Successive Edits to a Minibinder for a GNAT Family N-Acetyltransferase

The target was a GNAT family N-acetyltransferase from Bacillota, and the binder was a 77-residue minibinder.

Target sequence: MLFLKEMNIEDAKKEYIAMTSIPEDENGFVNKFYNVSFEEFVNEVIPTCEKQSKGIDLKPNRVPQNYYFLWDDDEIVGLFKVRKKLNDSLREGAGHIGYGIIKKYRNKGYATRGLKLVIELIKDEIEEDEIYMSVNKNNPYSLKTQLNCGAYIFIENEDHYFTRIKI

Starting binder sequence: GISKEEREENGRQFFKQQAEAVEAGIKAGIDTKTVKSIRVELDREYLIAMDKVRTVEEMNAAAARIHQSMLEALASQ

Predicted complex (target, then binder):
Amino acid sequence: MLFLKEMNIEDAKKEYIAMTSIPEDENGFVNKFYNVSFEEFVNEVIPTCEKQSKGIDLKPNRVPQNYYFLWDDDEIVGLFKVRKKLNDSLREGAGHIGYGIIKKYRNKGYATRGLKLVIELIKDEIEEDEIYMSVNKNNPYSLKTQLNCGAYIFIENEDHYFTRIKI
Amino acid sequence: GISKEEREENGRQFFKQQAEAVEAGIKAGIDTKTVKSIRVELDREYLIAMDKVRTVEEMNAAAARIHQSMLEALASQ
């Protein structure tokens, strides 16, 4: 059964394995926690992400952000970064949702199914009337995933498509 | 089986050894990103192995083997 579960201390072992199985920057997903030890993950990463999800101690021009892991039964197959409130930089850039699927679970429909779950999770909680996303032009799989979820290309520049999903 | 206290103590000892190996590797001039990457791989291997062990003997053997892998990986740099 496929479901979303927010980062938490009780699942730290599986979350760590999943988080460190996604490279620093692959397919347009930036993973700044790819090279932390398990001790750093438990003692620093989880508490920091919990504060960020609640808007506690945010740096200027930062917004609350949540990490959701995508579970298929007892296994984590990917993760989603979620920002329910956007600033101008995010509206013009990364938008509401970023995600990564662990390599061995790719091409099995997890990205599309997971993104649909995230859309349902946040559609009634955002101020915008559309979900904002982006994708690097060198990542056609991520673009296809977004289009399969009802996205359209709103605008593009040299390196990126900026997409919207009507809600 | 293995008690919660035994698992926690094994973890404390294992992660202490890994942290010491990281420091020694950096002092020996190995690239910091490389040392950390090796540690991350073996921290993952430890967590996977600990999910499978059923006795204290198995737990101790797995932890020792994985730490030895850390030392060997650093030595080959």
């Amino acid at each position: 059964m496929l479901f979303l579960k927010e980062m938490n201390i009780e699942d730290a072992k599986k979350e760590y394995i999943a988080m460190t199985s996604i490279p620093e920057d692959e397919n347009g997903f930036v993973n700044k926690f790819y090279n932390v030890s398990f001790e750093e993950f438990v003692n620093e990463v989880i508490p920091t992400c919990e504060k960020q999800s609640k808007g506690i101690d945010l740096k200027p021009n930062r917004v609350p952000q949540n990490y959701y892991f995508l579970w298929d039964d007892d296994e984590i197959v990917g993760l989603f970064k979620v920002r329910k409130k956007l600033n101008d930089s995010l509206r013009e850039g990364a938008g509401h949702i970023g995600y990564g699927i662990i390599k061995k679970y790719r091409n099995k429909g997890y990205a599309t199914r997971g993104l649909k779950l995230v859309i349902e999770l946040i559609k009634d909680e955002i101020e915008e009337d559309e979900i904002y996303m982006s994708v690097n032009k060198n990542n056609p799989y991520s673009l296809k995933t977004q289009l399969n979820c009802g996205a359209y290309i709103f605008i593009e520049n040299e390196d990126h498509y900026f997409t919207r999903i009507k809600i | 089986g293995i008690s919660k206290e035994e698992r926690e103590e094994n973890g404390r000892q294992f992660f202490k050894q890994q942290a010491e190996a990281v420091e020694a590797g950096i002092k020996a001039g190995i690239d910091t990103k490389t040392v950390k990457s090796i540690r991350v791989e073996l921290d993952r291997e430890y967590l996977i192995a600990m999910d499978k062990v059923r006795t204290v003997e198995e737990m101790n053997a797995a932890a020792a083997r994985i730490h030895q892998s850390m030392l060997e990986a650093l030595a080959s740099q």

The structures described here were computed, and every outcome is a predicted change in binding, not one observed in an experiment.

1. The first candidate carried two edits, F15Q on helix 1 of the binder and R39Q on helix 2. In the starting design, binder Phe15 packed against target Phe38 and Glu39, while binder Arg39 packed on target Ser37 and formed a salt bridge with target Glu39. By the model, the candidate was far less likely to bind, and the starting design remained the working design. Gln15 made only slight contact with Phe38 and Glu39, and Gln39 kept Ser37 but lost the salt bridge. Binder Lys36 gained a salt bridge with target Glu40, which evidently did not compensate. A plausible reason is the loss of an aromatic side chain and a positive charge together, though the two effects cannot be separated.

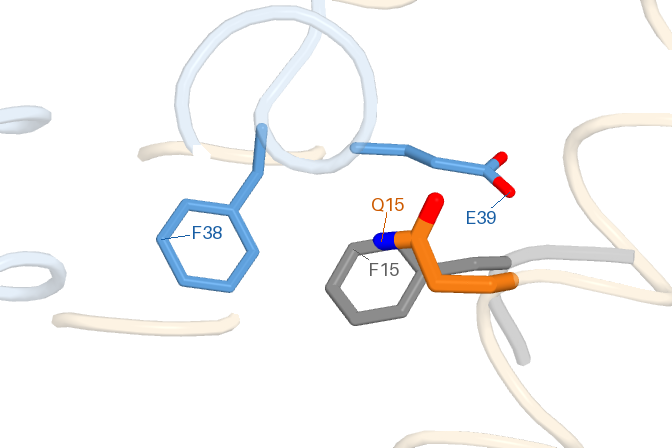
Close-up of F15Q, with the old side chain in gray, the new one in orange and target residues Phe38 and Glu39 in blue. These views use one predicted model apiece and draw its polar contacts as dashes; only those that persist from model to model count as bonds in the text.

2. The next candidate combined K36R, R39E and R44Q, all on binder helix 2. Lys36 had only grazed target Asn35. Arg39 held its salt bridge with target Glu39 and its packing on Ser37. Arg44 packed on target Tyr16, Ile17 and Thr20, and hydrogen-bonded to both the side chain and the backbone of Thr20. Predicted affinity fell sharply, so the working design was unchanged. Arg36 formed a salt bridge with target Glu40, but Glu39 of the binder hardly met Ser37, and Gln44 retained only a hydrogen bond to Thr20. Placing a negative charge at position 39, near the target's own Glu39, probably contributed through repulsion, although three edits were made at once.

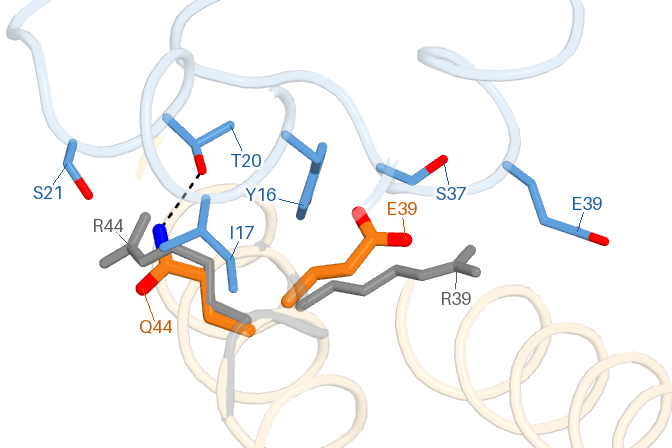
Close-up of R44Q and R39E, with target residues Tyr16, Ile17, Thr20, Ser21, Ser37 and Glu39.

3. Here R44Q was paired with S69E. Arg44 was still the residue that packed across target Tyr16, Ile17 and Thr20 and hydrogen-bonded to Thr20, whereas binder Ser69, on helix 3, had no steady contact with the target. The model expected this candidate to be a stronger binder, by a plain margin, and it became the working design. Gln44 kept one hydrogen bond to Thr20 and gave up the rest of the arginine's contacts. Binder Val40 also lost its packing on target Val36, and Glu69 touched nothing on the target. The contacts do not explain the gain, and the two edits were not tested apart.

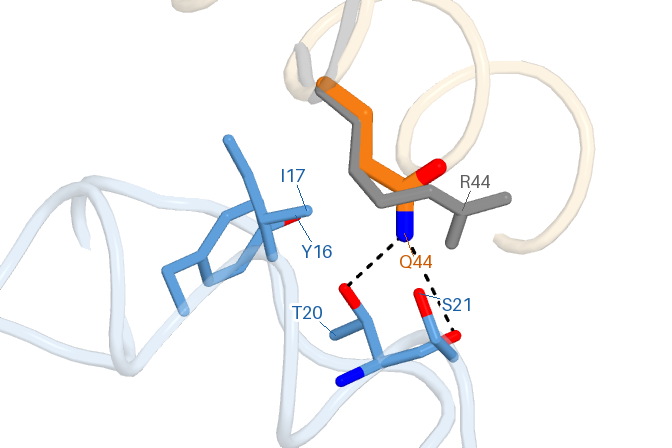
Close-up of R44Q, with target residues Tyr16, Ile17, Thr20 and Ser21.

4. Two helix 2 positions were then made hydrophobic, through R39V and Q44I. In the working design, binder Arg39 packed on target Ser37 and paired with the acidic Glu39, and binder Gln44 hydrogen-bonded to target Thr20. The result was a large predicted loss, and neither edit was kept. The model could not place this candidate on the target with any confidence, so no new contacts can be described. One likely factor is that neither valine nor isoleucine has a polar side chain with which to replace the salt bridge or the hydrogen bond.

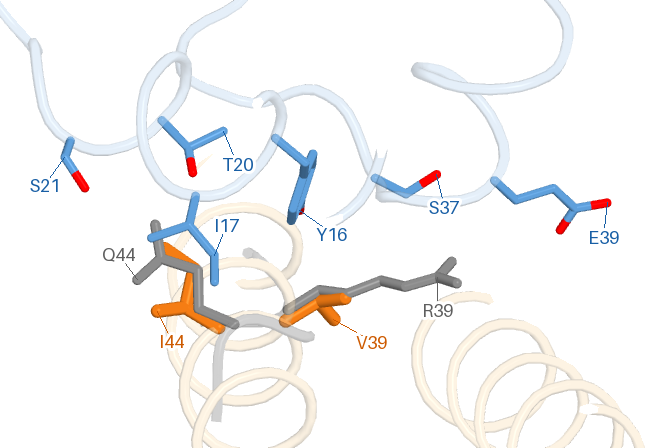
Close-up of Q44I and R39V, with target residues Tyr16, Ile17, Thr20, Ser21, Ser37 and Glu39.

5. This candidate carried Q18L on helix 1, R39H on helix 2 and S76A on helix 3. Of the three original residues, only Arg39 met the target, through Ser37 and the salt bridge with Glu39. Binder Gln18 and Ser76 had no steady contact. Predicted affinity rose plainly, and all three edits were carried forward. His39 still packed on Ser37 but no longer formed the salt bridge, and a hydrogen bond from the backbone of binder Lys33 to target Asn35 disappeared. Leu18 and Ala76 stayed clear of the target. With fewer contacts listed than before, the interface does not account for the improvement, and credit cannot be assigned to any one edit.

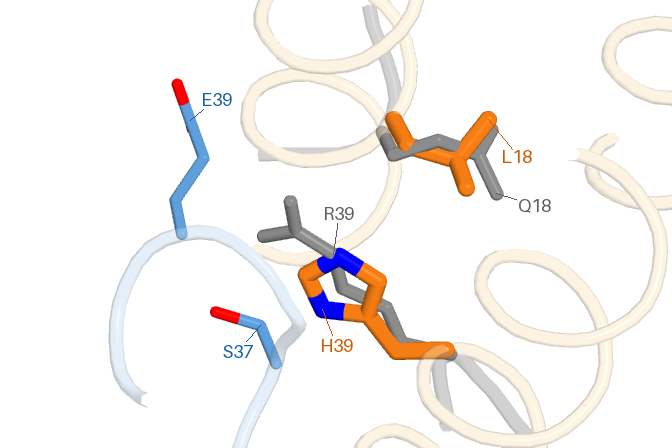
Close-up of R39H and Q18L, with target residues Ser37 and Glu39.

6. Three contact positions were changed together: F15W on helix 1, with K33R and L47F on helix 2. Binder Phe15 packed on target Phe38 and Glu39, Lys33 lightly brushed Tyr34 and Asn35, and Leu47 packed among Lys13, Tyr16 and Phe38. By the model, this candidate was much less likely to bind, and the working design stood. No dependable placement was obtained, which leaves the new side chains without assignable contacts. Tryptophan and phenylalanine are both bulkier than the residues they replaced, so crowding is a reasonable suspicion, but the combination does not show where it might have arisen.

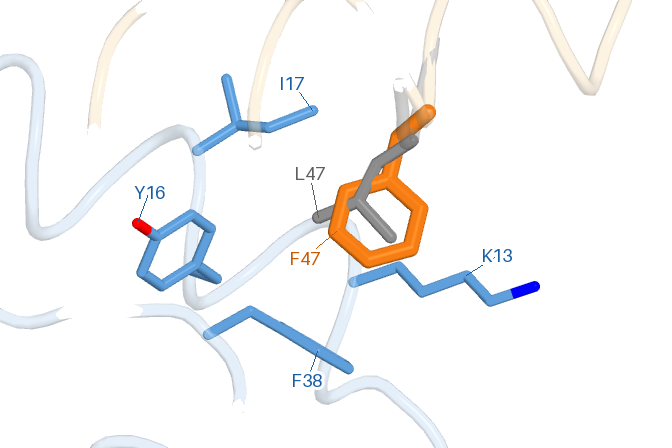
Close-up of L47F, with target residues Lys13, Tyr16, Ile17 and Phe38.

7. The edits K33L, H39Y and Q44D all fell on binder helix 2. Lys33 had slight contact with target Tyr34 and Asn35, His39 packed on target Ser37, and Gln44 hydrogen-bonded to target Thr20. A much weaker binder was expected from this combination, and it was set aside. Its position on the target was again unresolved, so the fate of each contact is unknown. The edits removed one positive charge and added one negative charge, which may have suited the acidic residues near this site poorly. That remains a tentative reading of three simultaneous edits.

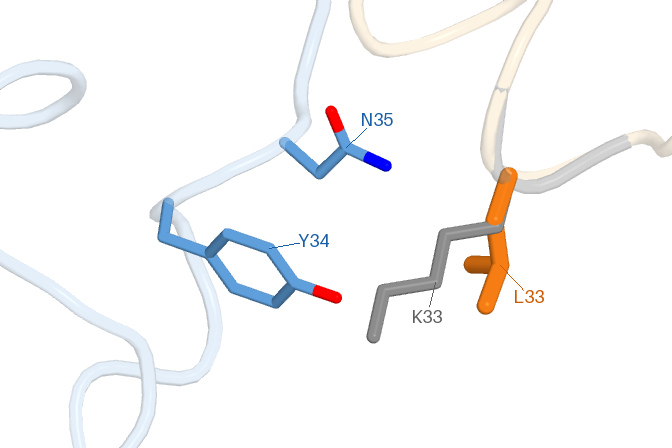
Close-up of K33L, laid onto the earlier design's pose, with target residues Tyr34 and Asn35.

8. K33R and L47M were milder replacements on helix 2. The lysine still only skimmed target Tyr34 and Asn35, while Leu47 packed on target Lys13, Tyr16 and Phe38. Even so, the predicted loss was large, and the working design was retained. Arg33 gained a salt bridge with target Glu24 and a hydrogen bond to Tyr34. Met47 kept Lys13 and Phe38 and added Ile17, but lost Tyr16. A hydrogen bond from the backbone of binder Ser37 to target Asn35 was also lost. Methionine's longer, more flexible side chain may have fitted less well than leucine, though K33R was not ruled out as a cause.

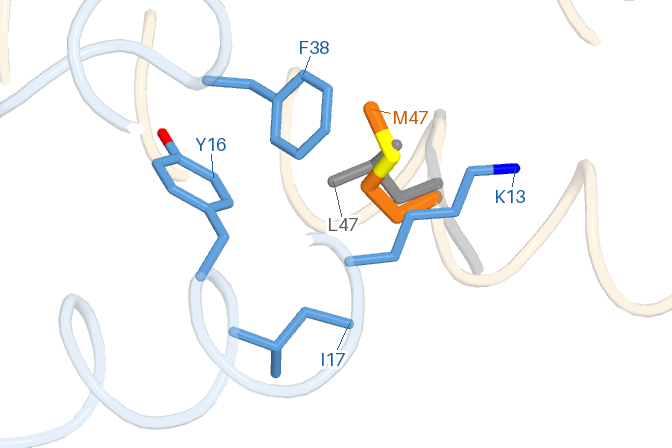
Close-up of L47M, with target residues Lys13, Tyr16, Ile17 and Phe38.

9. The pair V40S and L47W altered two hydrophobic residues of helix 2. Binder Val40 packed on target Thr20 and Asn35, and binder Leu47 again packed on target Lys13, Tyr16 and Phe38. Predicted affinity dropped by a wide margin, and both edits were discarded. The model offered no trustworthy arrangement of the complex. Serine is smaller and more polar than valine, and tryptophan is far larger than leucine, so both changes probably disturbed the match in size or polarity. Their separate shares are unknown.

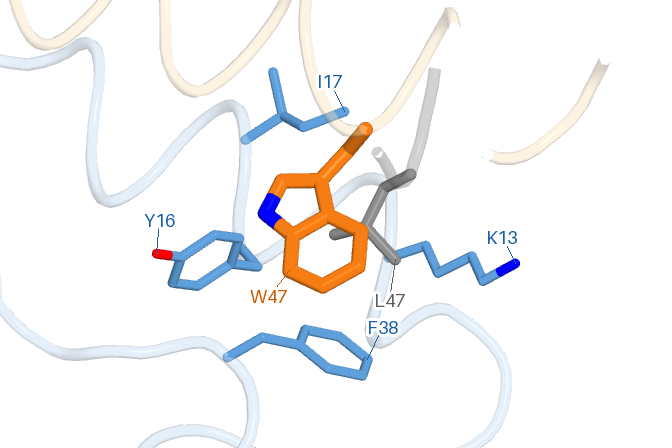
Close-up of L47W, with target residues Lys13, Tyr16, Ile17 and Phe38.

10. V22A on helix 1 and L42H on helix 2 were both made at positions where the original residue had no steady contact with the target. The model judged this candidate more likely to bind, a plain improvement, and it replaced the working design. Neither Ala22 nor His42 reached the target. The one listed gain was elsewhere, where binder Lys36 now packed on target Asn35. Any benefit from the edits was therefore indirect, and the contacts do not reveal how it arose or which edit mattered.

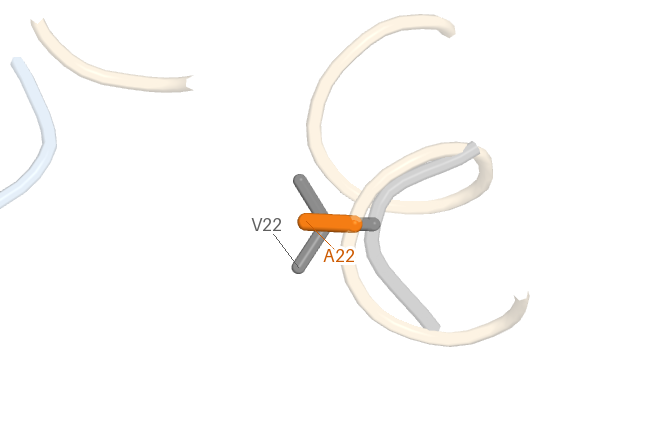
Close-up of V22A, where no target residue is near enough to be drawn.

11. The next candidate brought together K16Y on helix 1 with K36N and Q44H on helix 2. Binder Lys16 had marginal contact with target Glu39, Lys36 packed on target Asn35, and Gln44 hydrogen-bonded to target Thr20. A large predicted loss followed, leaving the working design in place. Tyr16 of the binder made no steady contact, and Asn36 still packed on target Asn35. His44 gained packing on target Tyr16, Ile17 and Thr20 while keeping the hydrogen bond to Thr20. Binder Asp43 also hydrogen-bonded to target Tyr16, and the backbone of binder Lys33 to target Asn35. These added contacts do not explain the decline; the loss of two lysine charges is one possible factor.

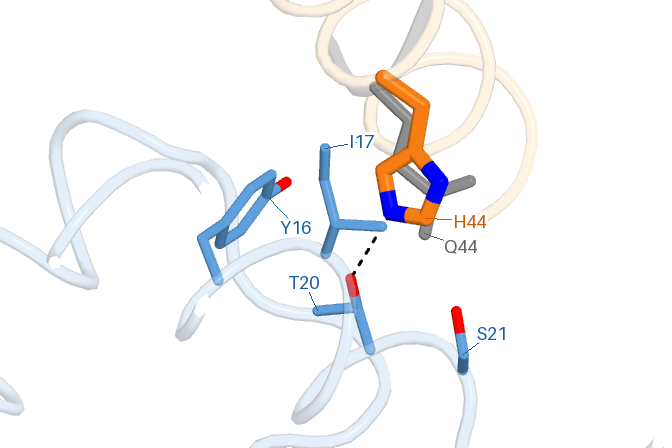
Close-up of Q44H, with target residues Tyr16, Ile17, Thr20 and Ser21.

12. V40L and D43N changed neighboring contact residues on helix 2. Binder Val40 packed on target Thr20 and Asn35. Binder Asp43 packed on target Tyr16 and Phe38, and its side chain hydrogen-bonded to the backbone of Phe38. This candidate was expected to be a much weaker binder and was not carried forward. The complex could not be positioned reliably. Leucine is larger than valine, and asparagine lacks the negative charge of aspartate, so either change could have been harmful; the pairing does not tell them apart.

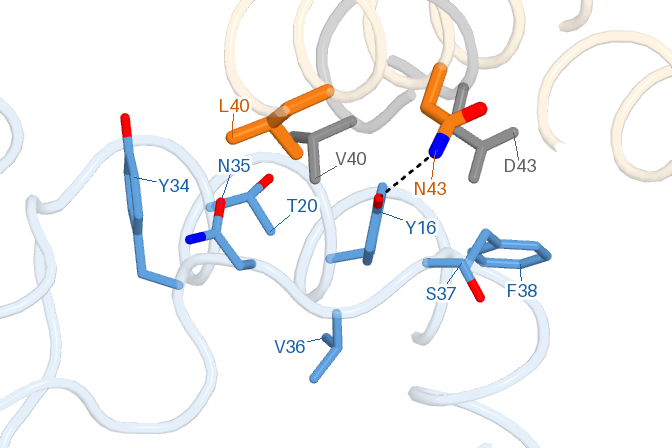
Close-up of V40L and D43N, with target residues Tyr16, Thr20, Tyr34, Asn35, Val36, Ser37 and Phe38.

13. With K36R and V40R, two arginines were introduced on helix 2. The residues they replaced were Lys36, which packed on target Asn35, and Val40, which packed on target Thr20 and Asn35. The model predicted a loss, plain but smaller than most of the earlier ones, and the working design did not change. Arg36 kept its packing, hydrogen-bonded to the backbone of Asn35 and formed a salt bridge with target Glu40. Arg40 packed on Thr20 and Tyr34 and hydrogen-bonded to Tyr34 and Asn35. Binder Gln44 also gained contacts with target Ile17 and Ser21. More contacts thus accompanied a poorer prediction, perhaps because a large charged residue replaced a compact hydrophobic one at position 40.

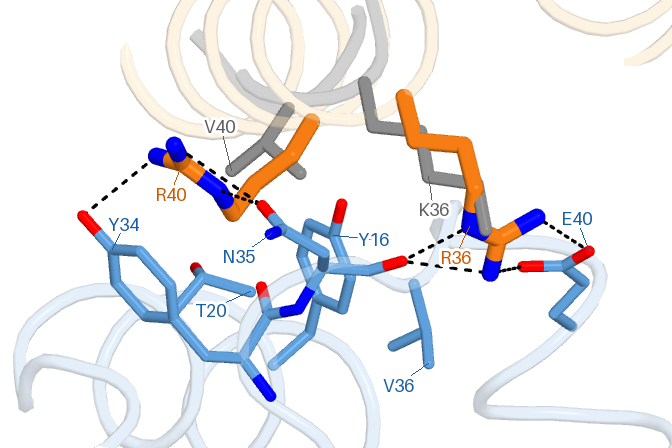
Close-up of V40R and K36R, with target residues Tyr16, Thr20, Tyr34, Asn35, Val36 and Glu40.

14. K16R on helix 1 was combined with H39N and D43E on helix 2. Binder Lys16 just reached target Glu39, His39 packed on target Ser37, and Asp43 packed on target Tyr16 and Phe38 while hydrogen-bonding to the backbone of Phe38. Predicted affinity fell heavily, and none of the edits was retained. Arg16 had no steady contact, and Asn39 made little of Ser37. Glu43 kept the hydrogen bond to the Phe38 backbone, gained one to Tyr16 and packed on Tyr16 and Ser37, but no longer packed on Phe38. Glutamate has the same charge as aspartate, so its extra length may have been unfavorable, with the other two edits as possible contributors.

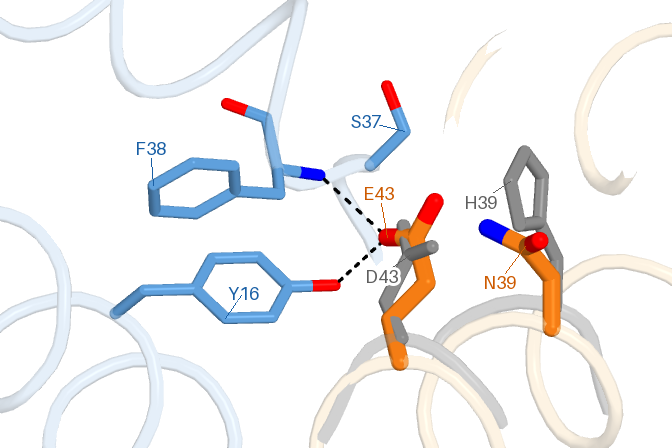
Close-up of D43E and H39N, with target residues Tyr16, Ser37 and Phe38.

15. D43E appeared again, this time beside Q44N. The original Asp43 contacted target Tyr16 and Phe38, including the Phe38 backbone, and the original Gln44 hydrogen-bonded to target Thr20. By the model, the pair was far less likely to bind, and the working design was kept. No pose was firm enough to show what the new side chains did. One residue became longer and the other shorter without a change in charge, so a mismatch in size is the simplest inference. It cannot be assigned to one position.

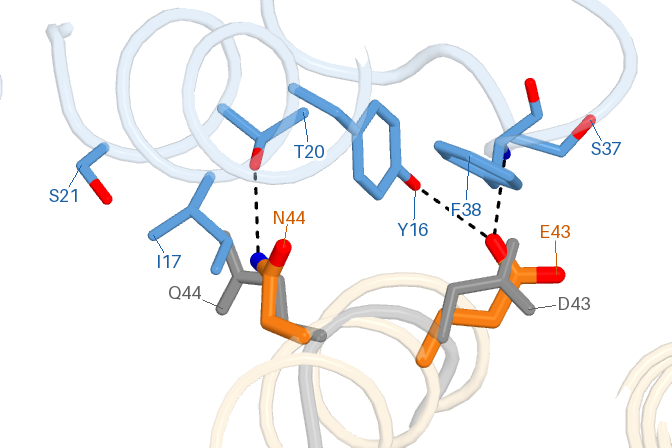
Close-up of D43E and Q44N, with target residues Tyr16, Ile17, Thr20, Ser21, Ser37 and Phe38.

16. K33L and Q44I replaced two polar residues of helix 2 with hydrophobic ones. In the working design, binder Lys33 formed a salt bridge with target Glu24, and binder Gln44 hydrogen-bonded to target Thr20. The prediction was a large loss, so both original residues stayed. Once more, the candidate's placement was too uncertain to interpret. Leucine cannot form the salt bridge, and isoleucine's side chain cannot form the hydrogen bond; losing both may have weakened the predicted complex.

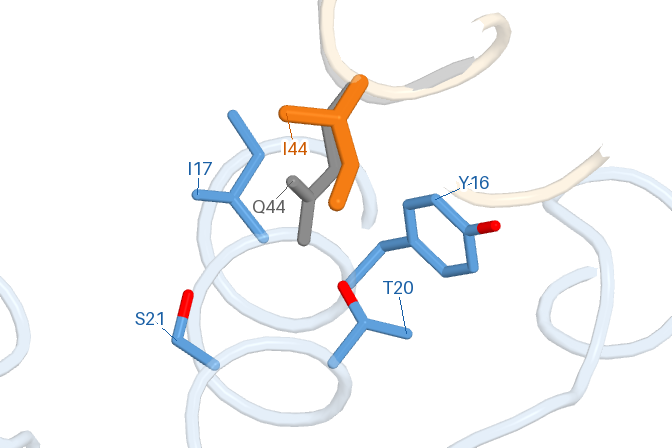
Close-up of Q44I, with target residues Tyr16, Ile17, Thr20 and Ser21.

17. V40A on helix 2 was joined by E72R on helix 3. Binder Val40 packed on target Thr20 and Asn35, while binder Glu72 had no steady contact. A far weaker binder was predicted, and the working design was left as it was. Ala40 still packed on Asn35 but lost Thr20, and Arg72 remained away from the target. Binder Gln44 packed on target Ile17 and hydrogen-bonded to its backbone and to Ser21. Alanine's smaller side chain probably filled the space at position 40 less well, although an indirect effect of E72R remains possible.

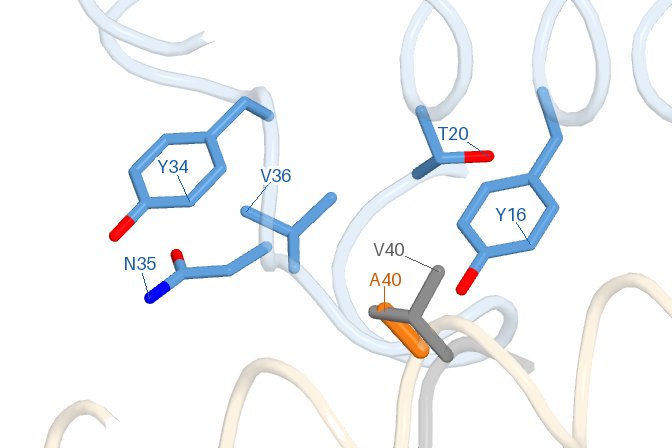
Close-up of V40A, with target residues Tyr16, Thr20, Tyr34, Asn35 and Val36.

18. K33E and T34K changed adjacent residues on helix 2. Binder Lys33 held the salt bridge with target Glu24, and binder Thr34 had no steady contact. Predicted affinity was essentially unchanged, and the working design was not replaced. Glu33 exchanged the salt bridge for a hydrogen bond to target Tyr34, while Lys34 stayed out of steady contact. The new hydrogen bond may have offset the lost charge pairing, but the effect of the added lysine was not isolated.

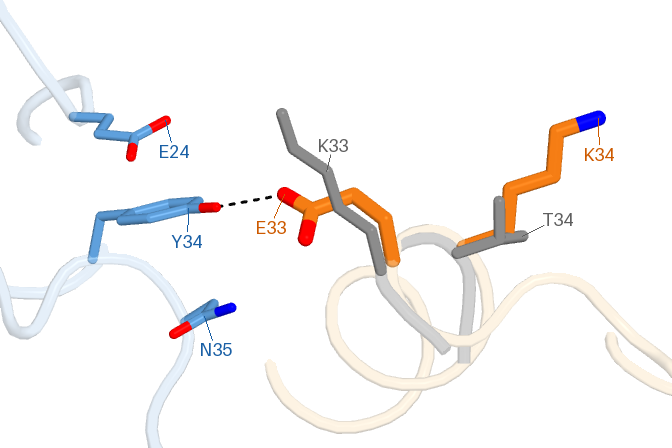
Close-up of K33E and T34K, with target residues Glu24, Tyr34 and Asn35.

The best design overall was the candidate from paragraph 10, which combined the edits of paragraphs 3, 5 and 10. The model rated it far more likely to bind than the starting design.

Final binder sequence: GISKEEREENGRQFFKQLAEAAEAGIKAGIDTKTVKSIHVEHDQEYLIAMDKVRTVEEMNAAAARIHQEMLEALAAQ

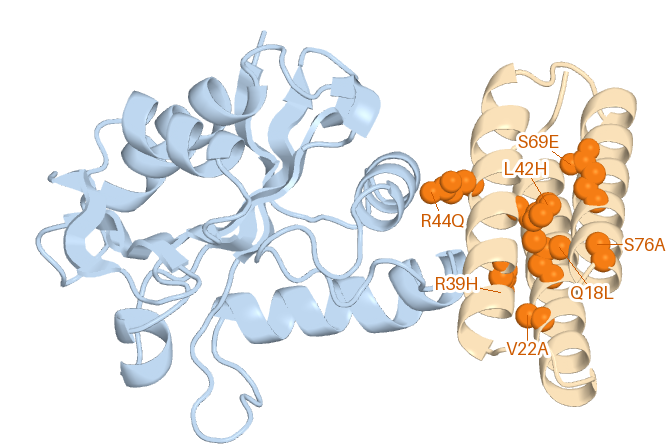
The whole final complex, with the target in pale blue, the binder in pale orange and the side chains that differ from the start shown as orange spheres.

The predictions favor a binder whose second helix carries most of the interface, supported by Phe15 on the first. Position 47 favored leucine against target Lys13, Tyr16, Ile17 and Phe38; phenylalanine, methionine and tryptophan all appeared in candidates with large predicted losses. Position 40 favored valine, a compact hydrophobic residue beside target Thr20 and Asn35. Smaller, larger, polar and charged replacements there all accompanied poorer predictions. Position 43 favored aspartate near target Tyr16 and Phe38, since neither asparagine nor glutamate was tolerated in the combinations tried. At position 15, phenylalanine was favored over glutamine and tryptophan, again only in combined edits.

Polar residues suited the positions between these. Glutamine at 44, facing target Thr20, and histidine at 39, on target Ser37, both entered with predicted gains, but alongside other edits. Isoleucine, aspartate, asparagine and histidine at 44 fared poorly, as did glutamine, glutamate, valine, tyrosine and asparagine at 39. Position 33 was less clear: lysine could pair with target Glu24, and glutamate beside T34K was predicted to do about as well, but leucine appeared only in failing combinations. Lysine at 36 was kept, and arginine there brought no predicted gain despite a salt bridge with target Glu40.

The predictions therefore advise against enlarging or shrinking the side chains at 40 and 47, against hydrophobic residues at 39 and 44, and against treating added contacts as evidence of better binding. Several candidates gained contacts and were still predicted to bind less well, while edits away from the target accompanied one of the gains. Because every candidate combined at least two edits, these preferences are best held as working hypotheses.